Mutating a nanobody against a phage head closure protein

This site poses a problem of mixed chemistry: exposed leucine, isoleucine and phenylalanine side chains lie among acidic and basic ones, so a binder must cover greasy surface without stranding charges. The target is a phage head closure protein from Eubacteriales, possibly a single domain of it, and the binder is a nanobody. Every structure and binding effect described here is computed, and none is measured.

Target: MWDEVIELGNYIETIVHGEVIQTLEWTTIFANKKSVRQSEFYEARNLGLKPELVFEVHSFEFNNNEKIRFPIGVNGKEYDIIRAYDKGEKTELTVTSFTGGEV

Starting binder: QVQLVESGGGSVQAGGSLRLSCAASGNTSSLNFMGWFRQGPGKEREGVASIFIRSGNTYYTDSVKGRFTISQDNAKNTIYLQMNSLKPEDTAMYFCAGVASDGYGGPGFDDIDYWGRGTQVTVSS

A model of the two together, with the target as the first chain:
Amino acid sequence: MWDEVIELGNYIETIVHGEVIQTLEWTTIFANKKSVRQSEFYEARNLGLKPELVFEVHSFEFNNNEKIRFPIGVNGKEYDIIRAYDKGEKTELTVTSFTGGEV
Amino acid sequence: QVQLVESGGGSVQAGGSLRLSCAASGNTSSLNFMGWFRQGPGKEREGVASIFIRSGNTYYTDSVKGRFTISQDNAKNTIYLQMNSLKPEDTAMYFCAGVASDGYGGPGFDDIDYWGRGTQVTVSS
């Protein structure tokens, strides 16, 4: 049972007037929202990261994406994907939110 | 393969500032994540600050928030760590680290692909 709709983000490169530019493309998928496991939390903190949520998705949907947006849409909250855990048919994506260097 | 070279370490009195640099060379387009780690005397290596290269989003361990700033210059394939209000407990060897775009894995975060040699920071009281 999938209980959420999220957007997976991937940076693509395009050539515009001879310059390479990067744009962020979003793909809408189903997901289950889950809590961060305690071991994952401590390991991520040792890397200076603060995991916030886990989204479980079909493994086929994940293709080394770098971002999640949830709720969907331009006003949704953007997260960085800091770990993908492949469980076979499903993949758990651990995410953290950007805080912009806050104190 | 990627090489990471740190610079900018040194000795400073408490309250002082230092700026570390880490220049990346080689197949740098493969990097999606870079960061700074440190290891103090008799301590385990710990994360300090990190940056996602394409988004520019930054993350900090709690003990350095408000004092340290990580930034990047993509034209030079270089990240920086501006360290202000330094304390004696910031004394450590500081290492640059990098992760390639295909480095995501299973449980655990032992997916650092590249390490620099380190640069020493010493803060005296």

Numbering runs sequentially along each chain, with no antibody scheme. Mutations are always in the binder, and target residues are labelled as such. Each mutant is made from and compared with the reference, the best design so far.

1. Introduced together, N to W at position 57 and Y to F at position 104 give a predicted affinity that is severely compromised. In the reference, N57 of CDR2 hydrogen-bonds to target D80 and rests on target F98, while Y104 of CDR3 bonds to the backbone of target I81. The mutant has no reliable docking geometry. Either lost polar group could matter, as could the bulk of tryptophan.

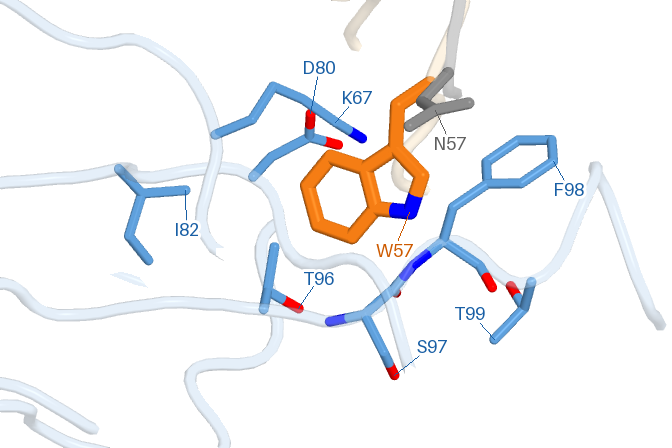
N to W at position 57, overlaid on the reference pose near target D80 and F98, with the old side chain gray, the new one orange and target residues blue. These views use one predicted model apiece and draw its polar contacts as dashes; a bond that most other predictions lack is treated as absent in the text.

2. Consider N to S at position 32 with R to L at position 54, which greatly worsen modelled binding. N32 of CDR1 only grazes target E66, whereas R54 of CDR2 forms a salt bridge with it and lies against target Y11 and Q22. No dependable complex emerges. Losing the charge is the likelier cause, though the pair cannot establish that.

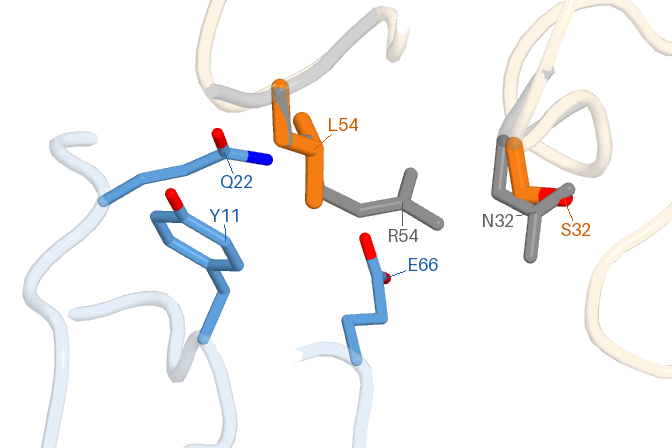
R to L at position 54 and N to S at position 32, overlaid near target Y11, Q22 and E66.

3. T to Q at position 58 is expected to leave affinity about intact. Both side chains merely brush target F98, suggesting that this CDR2 position is peripheral. The reference stays.

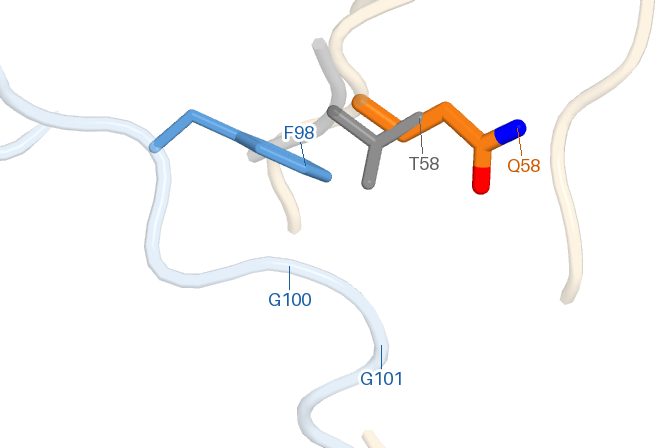
T to Q at position 58, beside target F98, G100 and G101.

4. All told, the mutant with S to A at position 55 and Y to V at position 59 is predicted to bind far more weakly. In CDR2, S55 makes little contact, but Y59 covers target L49, T96 and F98 and hydrogen-bonds to target D80. The mutant finds no convincing placement, plausibly because valine lacks both the reach and the hydroxyl.

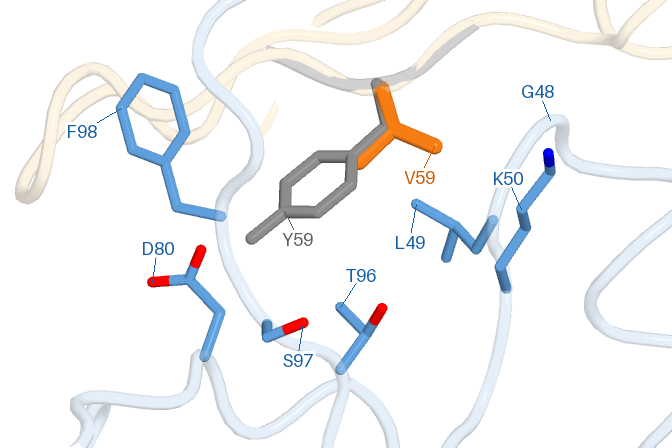
Y to V at position 59, overlaid near target L49, D80 and F98.

5. For N to R at position 32, the computed binding call is an improvement. Where asparagine only skims target E66, arginine hydrogen-bonds to the backbone of target N65 and I81. Its long donor side chain seems suited to reaching these carbonyls. R54 also gains a backbone hydrogen bond with target Q22, and P107 settles on target L49 and I82, although F109 gives up some packing. This mutant becomes the reference.

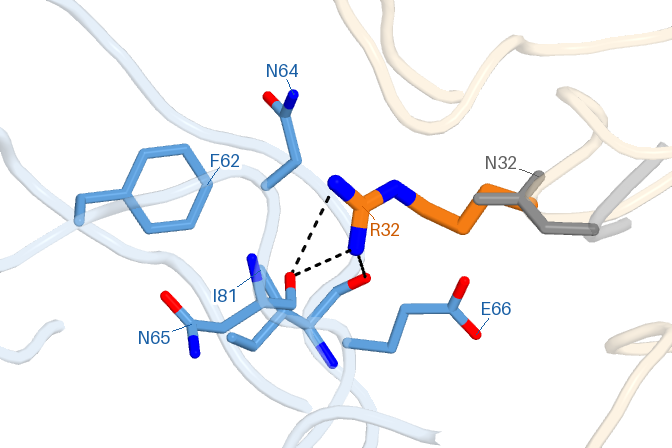
N to R at position 32, near target N65, E66 and I81.

6. N to W at position 57 with G to H at position 103 probably impairs binding greatly, by the model's estimate. N57 bonds to target D80, while G103 of CDR3 hardly meets target N64. Again no trustworthy complex forms. Both mutants carrying W57 fare badly, which casts suspicion on it without isolating it.

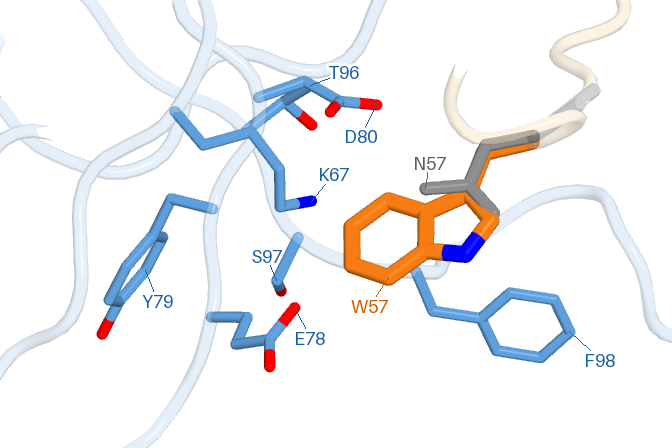
N to W at position 57, near target K67, D80 and F98.

7. Introduced together, Y to K at position 59 and D to A at position 111 give a predicted affinity that is compromised. K59 lies against target L47, abandoning the tyrosine's broad packing and its bond to target D80. In CDR3, A111 removes a repulsion with target E43 but also a salt bridge with target R83. The binder shifts and N57 loses target D80 too, so neither mutation can be blamed alone.

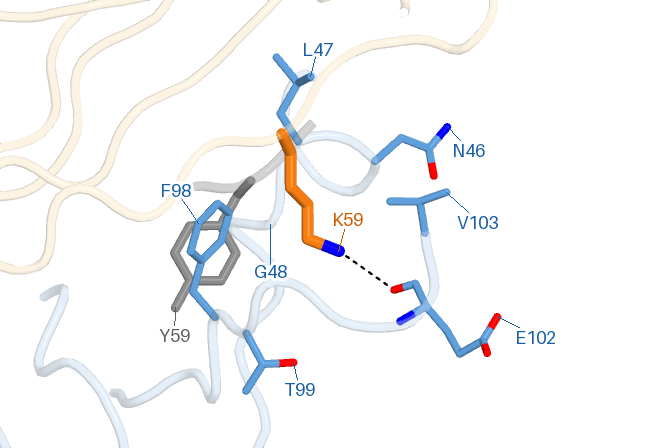
Y to K at position 59, near target L47, G48 and F98.

8. Consider F to L at position 52 with D to W at position 111, which sharply worsen modelled binding. F52 of CDR2 sits on target D80 and I82, and D111 pairs with target R83. The mutant cannot be placed with confidence. Reduced coverage at 52, or bulk and lost charge at 111, could be responsible.

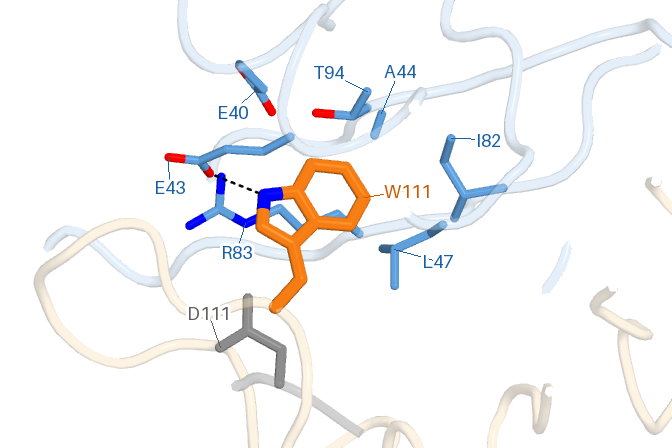
D to W at position 111, near target E40, E43 and R83.

9. R to L at position 32 is expected to lower affinity. Leucine leans on target E66 but cannot donate the arginine's hydrogen bonds to the backbone of target N65 and I81. The binder moves, and R54 loses its bond with target Q22. Polar reach appears to count for more here than nonpolar contact.

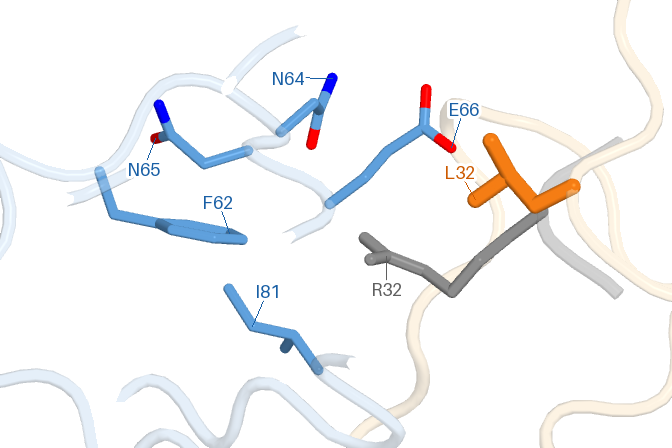
R to L at position 32, near target N65, E66 and I81.

10. All told, the mutant with Y to L at position 59 is predicted to bind much more weakly. The tyrosine spans target G48, L49, T96 and F98 while bonding to target D80, and with leucine no credible pose remains. This lone mutation suggests that hydrophobicity cannot stand in for a hydroxyl-bearing ring.

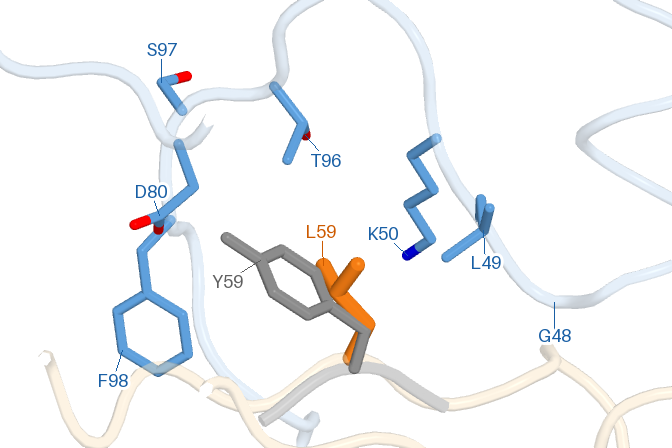
Y to L at position 59, near target L49, D80, T96 and F98.

11. For R to L at position 32 with N to H at position 57, the computed binding call is a large loss. The mutations replace the residues that bond to the target's N65 and I81 backbone and to its D80, and the docking becomes uncertain. L32 alone costs less, so H57 probably adds to the damage.

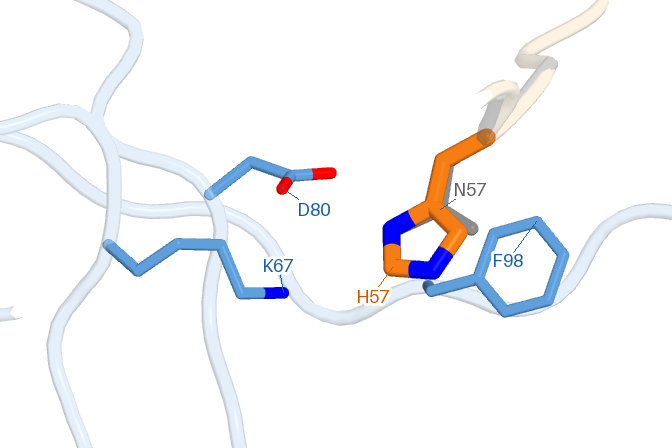
N to H at position 57, near target K67, D80 and F98.

12. F to L at position 33 with S to Y at position 55 probably impairs binding severely, according to the prediction. F33 of CDR1 only grazes target L47 and I82, and S55 is similarly marginal at target Y11 and D80. The mutant has no settled pose, which these faint contacts do not explain.

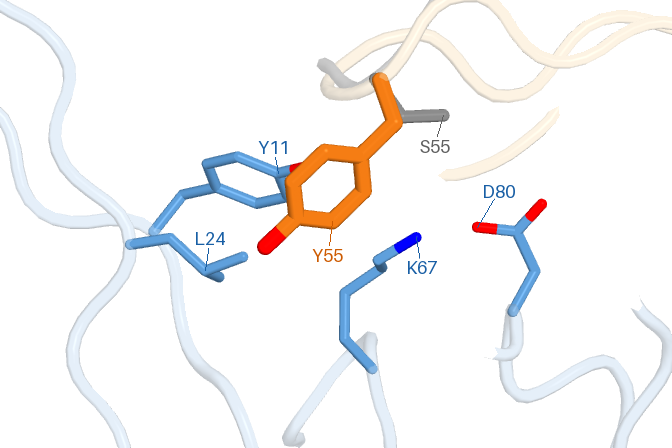
S to Y at position 55, overlaid near target Y11, K67 and D80.

13. Introduced into the binder, F to Y at position 52 gives a predicted affinity that is compromised. The ring still lies on target D80 and I82, and the only contact lost is between Y104 and target D86. The added hydroxyl finds no partner and may be costly to bury, but the contacts give no clear answer.

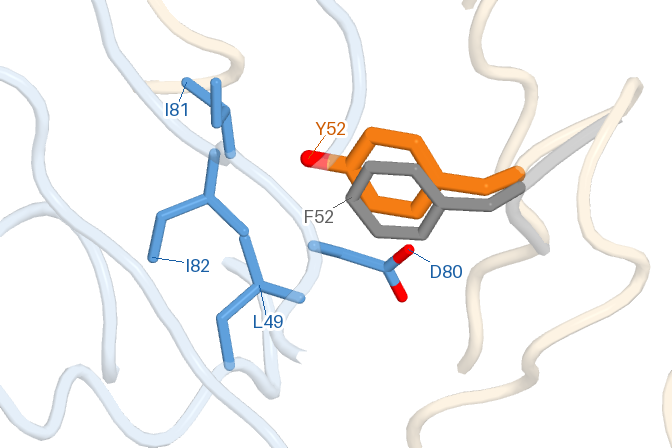
F to Y at position 52, near target L49, D80 and I82.

14. Consider N to Y at position 57, which greatly worsens modelled binding. Asparagine bonds to target D80 beside target F98, whereas tyrosine leaves no reliable complex. Along with the tryptophan and histidine mutants, this suggests that the space suits a compact donor and not a ring.

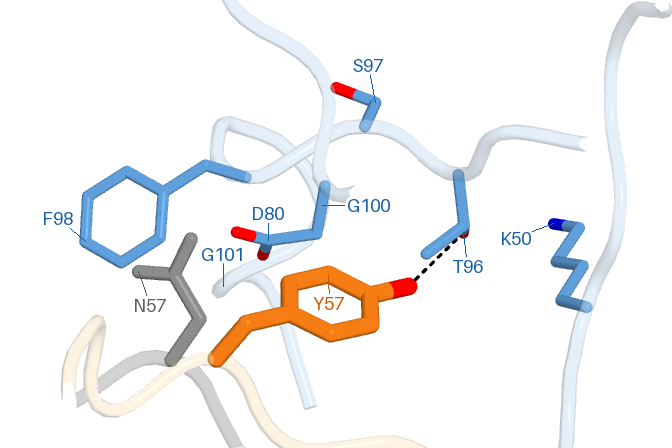
N to Y at position 57, near target D80, T96 and F98.

15. S to N at position 50 with D to L at position 102 is expected to raise affinity greatly. In CDR2, N50 keeps the serine's hydrogen bond to the backbone of target L47 and adds packing on target L49. In CDR3, D102 scarcely reaches target N64, but L102 lies along target I82, R83 and A84 and bonds backbone to backbone with that alanine. A nonpolar side chain plausibly suits this strand better than a carboxylate. R32 also trades its bond with target I81 for bonds with target N64. Credit belongs to the pair, and this mutant becomes the reference.

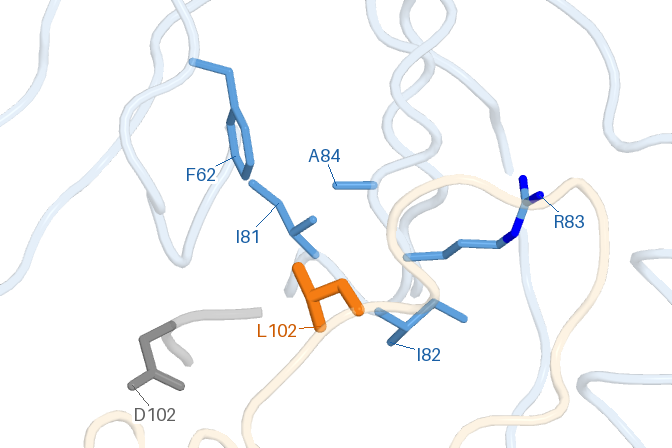
D to L at position 102, with the old binder overlaid on the new pose near target I82, R83 and A84.

16. All told, the mutant with F to P at position 52 is predicted to bind far more weakly. Proline loses the packing on target I82 and barely reaches target D80. New contacts, including a salt bridge between R32 and target E66, do not compensate. Proline probably leaves a gap and may also distort CDR2.

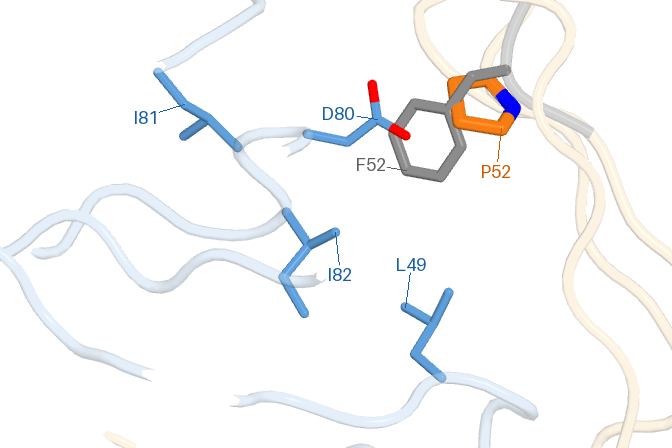
F to P at position 52, near target D80 and I82.

17. For R to F at position 54, the computed binding call is a large loss. Phenylalanine still lies against target Y11, Q22 and E66, but the salt bridge with target E66 and the backbone hydrogen bond with target Q22 disappear. As with the earlier leucine, nonpolar bulk seems no substitute for the charge.

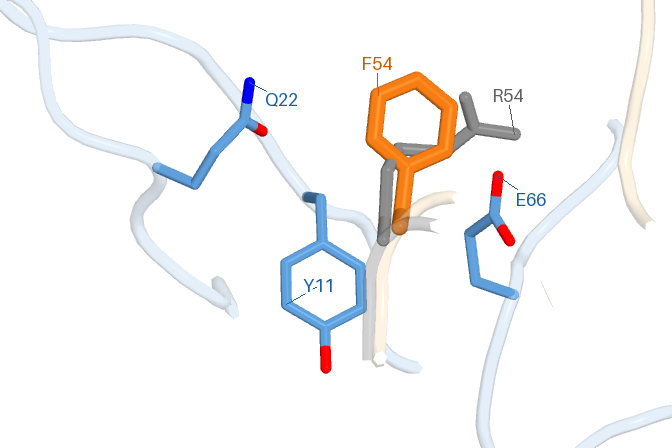
R to F at position 54, near target Y11, Q22 and E66.

The best design overall is mutant 15, which carries R32, N50 and L102. Its interface is confidently modelled, and its predicted binding is far stronger than that of the starting binder.

Final binder: QVQLVESGGGSVQAGGSLRLSCAASGNTSSLRFMGWFRQGPGKEREGVANIFIRSGNTYYTDSVKGRFTISQDNAKNTIYLQMNSLKPEDTAMYFCAGVASLGYGGPGFDDIDYWGRGTQVTVSS

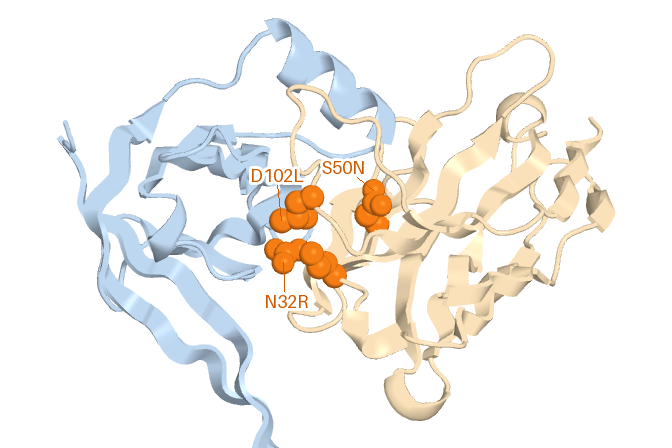
The final complex, with the target pale blue, the binder pale orange and the side chains that differ from the start as orange spheres.

The predictions favor a binder that surrounds target D80 with a compact donor at 57, tyrosine at 59 and phenylalanine at 52, the last also covering target I82. They favor arginine at 54 to pair with target E66, and arginine at 32 to reach the backbone of target N64 and N65. Leucine at 102 along the target's I82 to A84 strand and asparagine at 50 beside target L47 and L49 are favored as a pair. Binder F37 and I112 on target L47, and F109 between the target's helix and strand, also carry the modelled interface, though none is tested by mutation. Position 58 tolerates glutamine. The changes to avoid, on these predictions, are rings at 57, aliphatic replacements at 59, tyrosine or proline at 52, and nonpolar substitutes for the arginines at 32 and 54.